Scientist: The target is a Spongiibacteraceae thioesterase: MATHWDYPQPFIITVAVDDQHIDELGHTNNRIYNDWCEQAAWAHSTELGLTGKDYREMKIAMAIHEANYHYLAPSFVGDNISVATWLTGCDGRLTMQRSFQMINNSTGQCLFRGSWQLVCINLSTNKPSRMPAAFIETYVPAVVV

The starting minibinder is: NNPWEGKTDEERLQIIRDIFEEYKEDPDVVEDLLKIISFAAGKSPKEKLISAVLYVEQVKEEENQ

Predicted starting complex, target first:
Amino acid sequence: MATHWDYPQPFIITVAVDDQHIDELGHTNNRIYNDWCEQAAWAHSTELGLTGKDYREMKIAMAIHEANYHYLAPSFVGDNISVATWLTGCDGRLTMQRSFQMINNSTGQCLFRGSWQLVCINLSTNKPSRMPAAFIETYVPAVVV
Amino acid sequence: NNPWEGKTDEERLQIIRDIFEEYKEDPDVVEDLLKIISFAAGKSPKEKLISAVLYVEQVKEEENQ
């Protein structure tokens, strides 16, 4: 039976839960899911052709303005988790949206849904800025909806 | 560069009115300006307005290319 992802063409990384991820309640600390979002987002952007090095050299970034995270079910040591991400919007000027979904491959259960509102920022001024051509050419075609 | 340096509050307000009047028929620029103003995370009203002015300067630079 195929895994149900919210959107087509997910970019997926696989992670494993180990002892270092576990909180005092005996399951994966919620902050670890947030870390996996960032890991998946950078891996996806790298696959598309823009890296953190590119952001630093251009002095411009798509930066998180708002994040919404929904922790839907726990995970435990030994669980194998598929972390999916998509670009779900990009206006080609100022803003972009990214979504996340995580499925526990051990149980088939959806553990997490998340979203980011991203804003193009000039890193020298920390002020909103228009997307350069490289961002537009890379991210706009990758939007799945 | 600070486009507000040496200006009174009335002069600053007139700059903002002129920007919105100039771009009122461009829905993309209006949408972007409204988003910049709404991004609240610790920004003063003055900083939001400076951000809006700098953004429009980029729009104008692109129009001249």

How does it sit?

Colleague: Every structure and binding outcome here is computed, not measured. On binder helix 2, D28, E31 and D32 pair with target R93, while I36 and F39 cover a patch including target L94, V119 and P128. Helix 3 follows the target from strand residue K127 to loop residue R130.

Scientist: What happens to binding if we go with I36M and E47D?

Colleague: It's predicted to get much weaker. Binder I36 rests against target L94 and P128, while E47 only grazes target K127. The variant has no reliable placement; flexible methionine may fit less snugly than branched isoleucine, though either edit could be responsible.

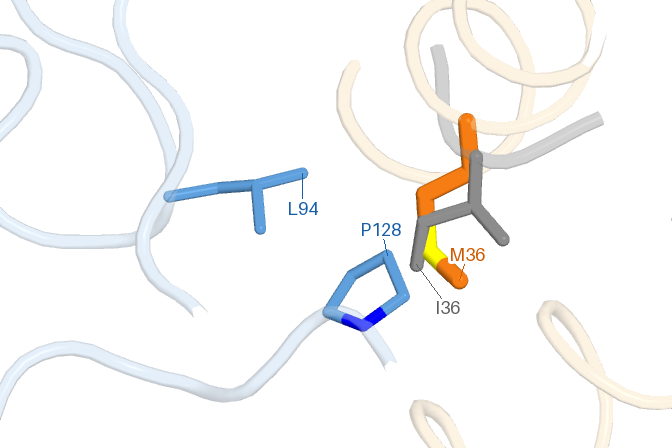
I36M beside target L94 and P128, with the old side chain gray, the new one orange and target residues blue. Here and below, any dashes link polar atoms that lie close in one sampled model; the text follows the consensus of the predictions, so the two can differ.

Scientist: Would Q58F with E62Q count as affinity-maturing?

Colleague: No, predicted affinity erodes sharply. Binder Q58 hydrogen-bonds to target S129 and the R130 backbone, and E62 forms a salt bridge with that arginine. Removing both a polar group and a charge may explain why no clear binding mode emerges.

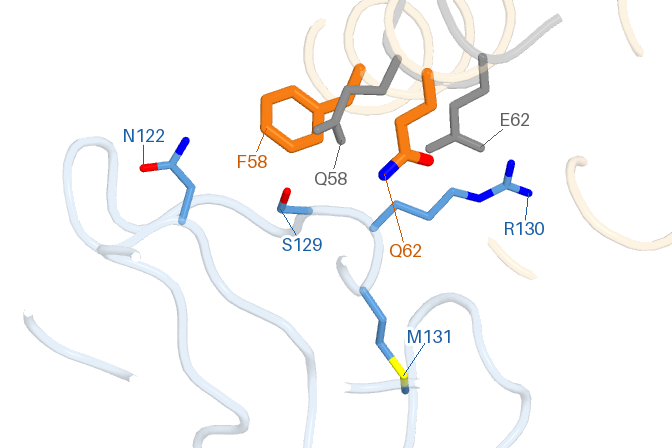
Q58F and E62Q near target S129 and R130.

Scientist: Is the Y55M, V59A design predicted to be the better binder?

Colleague: No, far worse, with its position uncertain. Both original helix 3 residues touch target R130, and the tyrosine also hydrogen-bonds to it. Smaller replacements probably leave that arginine poorly supported.

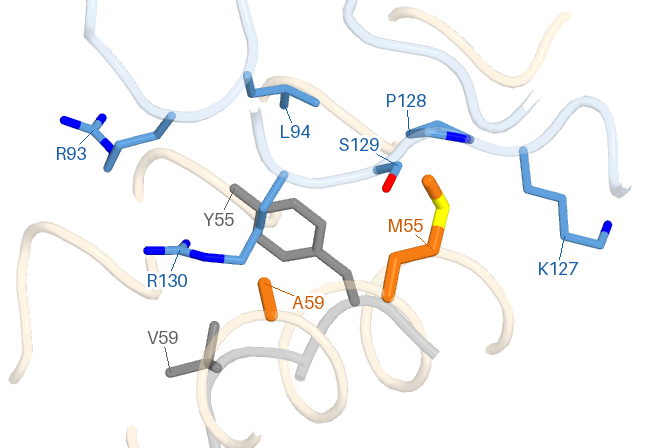
Y55M and V59A laid onto the baseline pose, near target S129 and R130.

Scientist: Does D28P with S51K improve binding, or is it a liability?

Colleague: It's a severe predicted liability, with no convincing docking. Proline removes binder D28's charge pairing with target R93, while lysine puts positive charge where binder S51 skims target K127 and P128. Either could hurt.

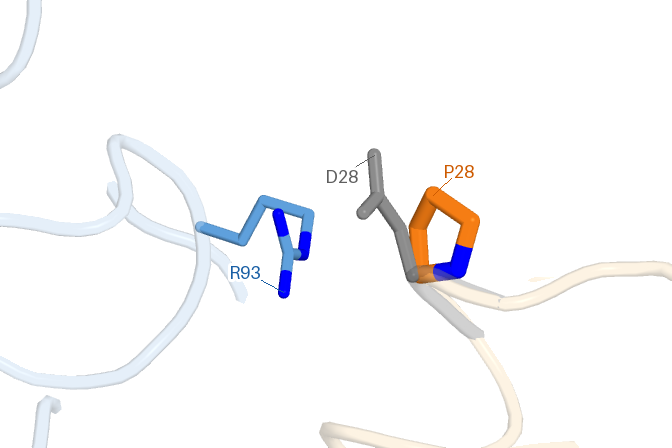
D28P beside target R93.

Scientist: Would K35D with F39Y be a gain or a loss?

Colleague: A predicted loss. Binder K35's salt bridge to target D91 becomes a meeting of like charges, and its hydrogen bond to target T95 disappears. Binder Y39 still touches target H65 and V119 but leaves T95. Repulsion is a plausible cause, though it isn't isolated.

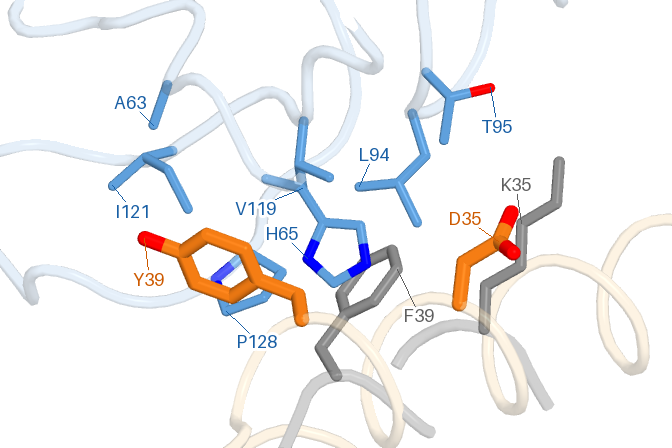
K35D and F39Y near target H65, T95 and V119.

Scientist: S38D with F39W: keep or toss, binding-wise?

Colleague: Keep; predicted binding improves, making this the baseline. Binder position 38, previously without a steady partner, hydrogen-bonds to target H65. The larger ring at 39 retains target H65 and V119 and trades T95 for I121 and P128. Both the polar bond and broader hydrophobic coverage may help, as may a new salt bridge from binder E47 to target K127.

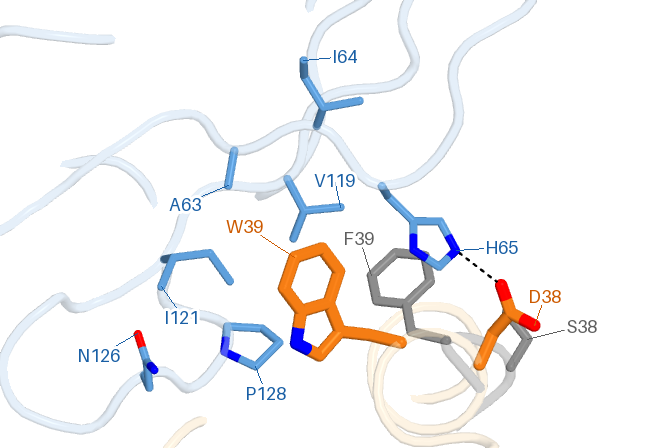
S38D and F39W near target H65, V119, I121 and P128.

Scientist: What happens with S51M and Q58E?

Colleague: Predicted binding is roughly unchanged, so the baseline stays. Binder M51 meets target K127 more fully than serine, and E58 preserves glutamine's hydrogen bonds while leaning on target S129. Losses elsewhere, including the recently gained bonds to target H65 and K127, may offset that.

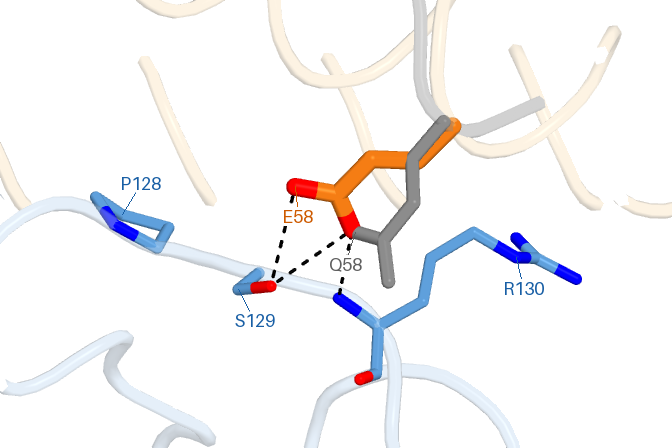
Q58E beside target S129 and R130.

Scientist: Would Q58E paired with A52L mature affinity?

Colleague: Yes, predicted affinity rises, and both enter the baseline. Binder E58 again keeps the hydrogen bonds, and its charge may suit target R130. Neither alanine nor leucine at binder position 52 steadily touches the target. Leucine might brace the helices, but the contacts don't explain why this pairing fares better.

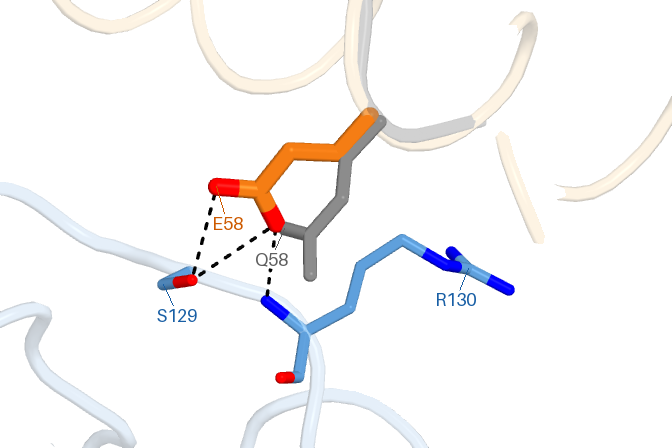
Q58E with target S129 and R130.

Scientist: Is the E31D, W39I design the better binder?

Colleague: No, it's predicted comparable, and neither edit is retained. The shorter acid still pairs with target R93. Isoleucine keeps target H65 and V119 while giving up I121 and P128, suggesting tryptophan's extra reach is dispensable here.

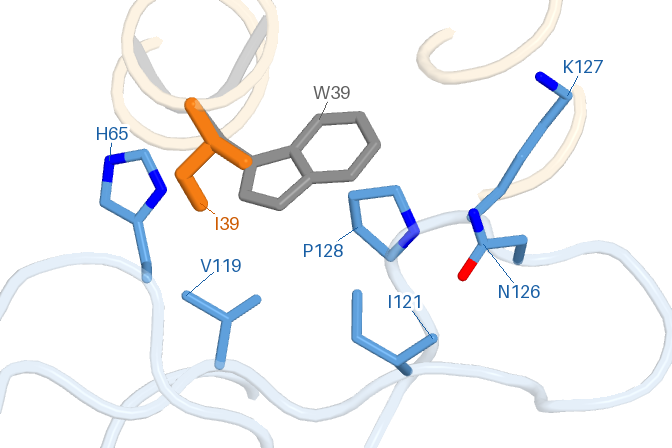
W39I near target H65, V119, I121 and P128.

Scientist: Does D32G with S51G help, or is it a liability?

Colleague: A major liability, with no dependable arrangement predicted. Binder D32 bridges target R93 and R130 and touches L94, whereas binder S51 makes little contact. Glycine erases those side chains and may also loosen both helices.

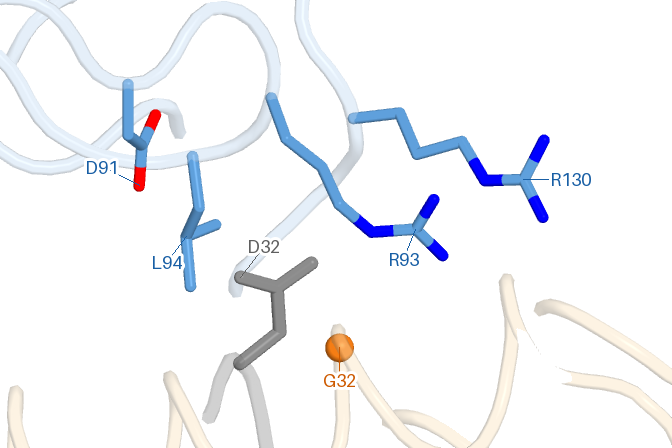
D32G near target D91, R93, L94 and R130.

Scientist: Would S51M with V59I be a gain or a loss?

Colleague: A predicted gain, and the new baseline. Methionine turns serine's glancing approach into packing against target K127 and P128, while isoleucine maintains valine's contact with target R130. Binder D38 also regains its bond to target H65. Fuller packing may help, but S51M is neutral alongside Q58E earlier, so context seems to matter.

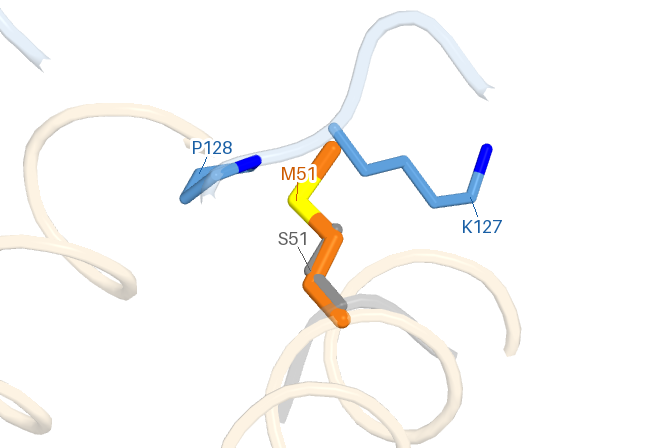
S51M beside target K127 and P128.

Scientist: K35N with L54D: keep or toss?

Colleague: Either; computed binding is about level, so the baseline stands. Binder N35 still touches target T95 but loses lysine's bonds to it and D91. Binder D54 forms a salt bridge with target K127, which leucine only brushes. That gain may balance the loss.

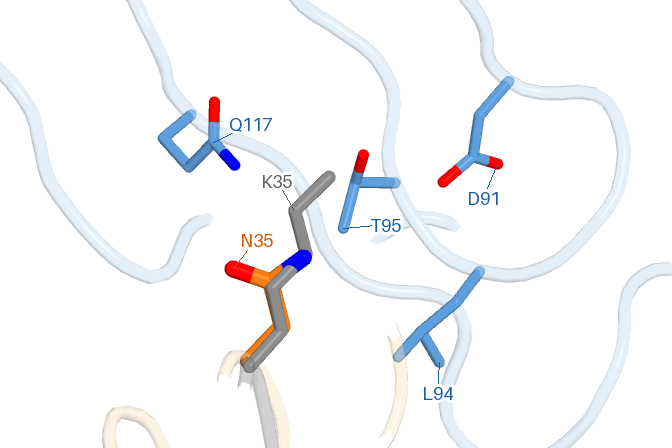
K35N near target D91 and T95.

Scientist: What happens if we go with I36R and E58H?

Colleague: Binding is expected to weaken greatly, and the binder finds no settled position. Arginine brings charge to the nonpolar contact with target L94 and P128, while histidine may disrupt glutamate's hydrogen bonds to target S129 and R130.

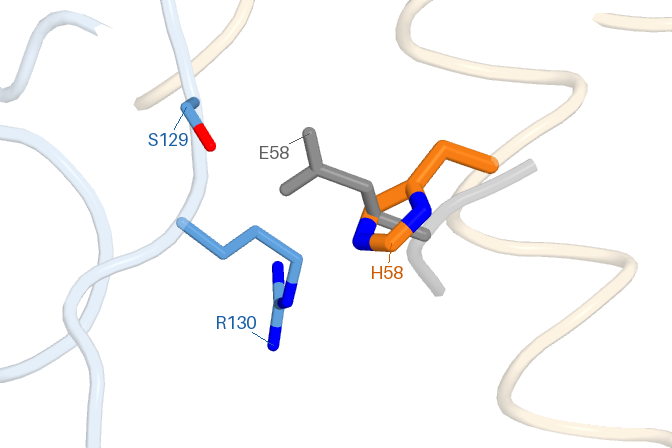
E58H laid onto the baseline pose, beside target S129 and R130.

Scientist: Would D28S with M51W be affinity-maturing?

Colleague: No, modelled affinity erodes. Serine touches target R93 but lacks aspartate's salt bridge. Tryptophan meets target K127 and P128 as methionine does, yet hydrogen bonds to target T95 and H65 vanish elsewhere. Lost charge or added bulk could be responsible.

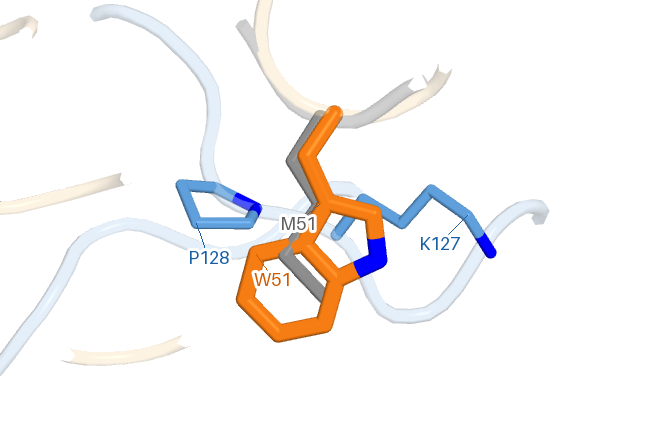
M51W beside target K127 and P128.

Scientist: Is the K35N, I50V design predicted to bind better?

Colleague: No, worse. Asparagine again forfeits the bonds to target D91 and T95, while valine keeps isoleucine's contact with target K127. No new salt bridge compensates this time, which suggests binder K35 is useful, though the smaller valine may also cost something.

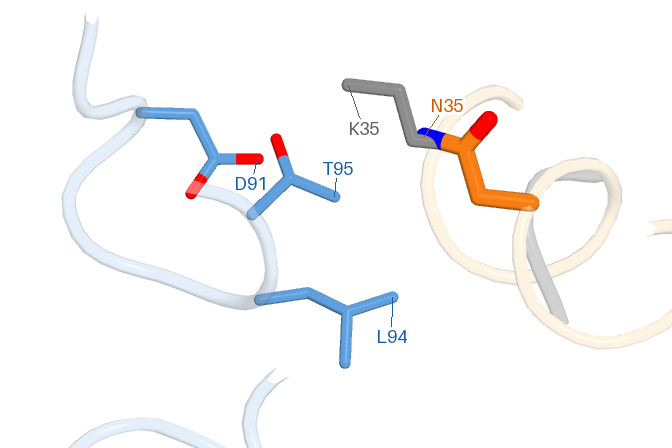
K35N near target D91, L94 and T95.

Scientist: Does I36F with E47I improve binding, or is it a liability?

Colleague: It's a large predicted liability, leaving the docking unresolved. Binder E47 has no consistent target partner in this baseline, so I suspect phenylalanine crowds isoleucine's spot against target L94 and P128. An effect of E47I on the fold remains possible.

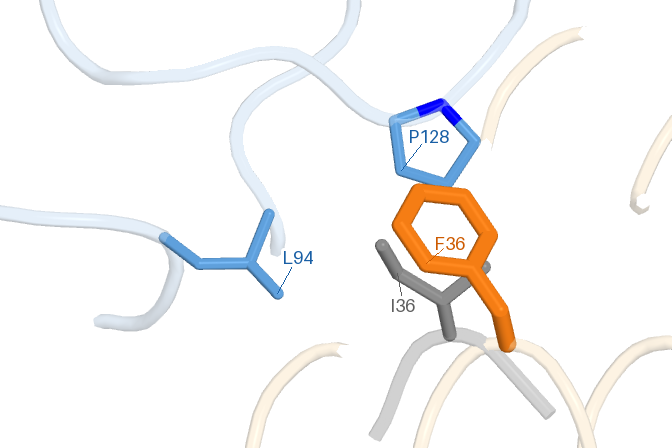
I36F laid onto the baseline pose, beside target L94 and P128.

Scientist: Would D32M with I50M be a gain or a loss?

Colleague: A heavy predicted loss, without a trustworthy placement. Methionine cannot replace binder D32's salt bridges to target R93 and R130, which probably outweigh its awkward closeness to acidic target D91. Changing binder I50 may also disturb its contact with target K127.

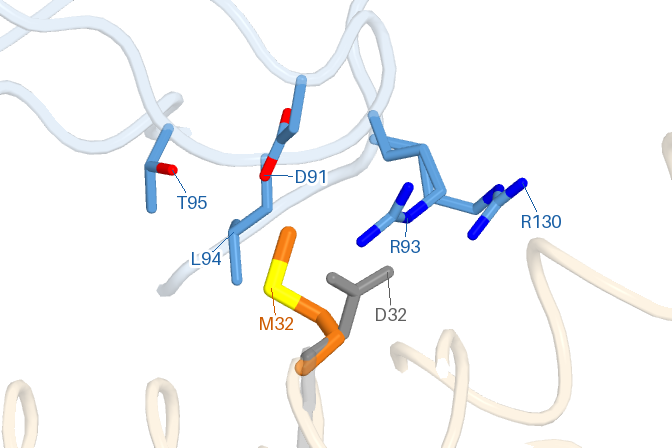
D32M laid onto the baseline pose, near target D91, R93 and R130.

Scientist: Which design comes out best overall?

Colleague: The one carrying S38D, F39W, S51M, A52L, Q58E and V59I, predicted to bind far better than the start through a confidently modelled interface: NNPWEGKTDEERLQIIRDIFEEYKEDPDVVEDLLKIIDWAAGKSPKEKLIMLVLYVEEIKEEENQ

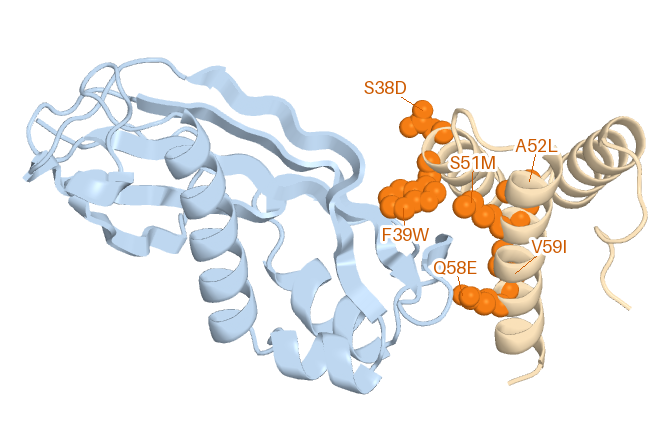
The final complex, with the target pale blue, the binder pale orange and side chains that differ from the start as orange spheres.

Scientist: So what does this target want from a binder?

Colleague: The predictions favor acids around a hydrophobic center. Binder acids at 28, 31 and 32 meet target R93, while binder D32, Y55, E58, I59 and E62 surround target R130 with charge, hydrogen bonds and packing. In the center, they favor binder I36 against target L94 and P128, tryptophan or possibly isoleucine at 39 against target H65 and V119, and methionine at 51 against target K127 and P128. Binder K35 complements target D91, binder D38 can bond to target H65, and binder L52 may help indirectly.

They disfavor removing the acids at 28, 32 or 62, reversing the charge at 35, shrinking 55 and 59, placing methionine, arginine or phenylalanine at 36, or putting a ring at 58. Since the edits come in pairs, each single-position preference remains an inference.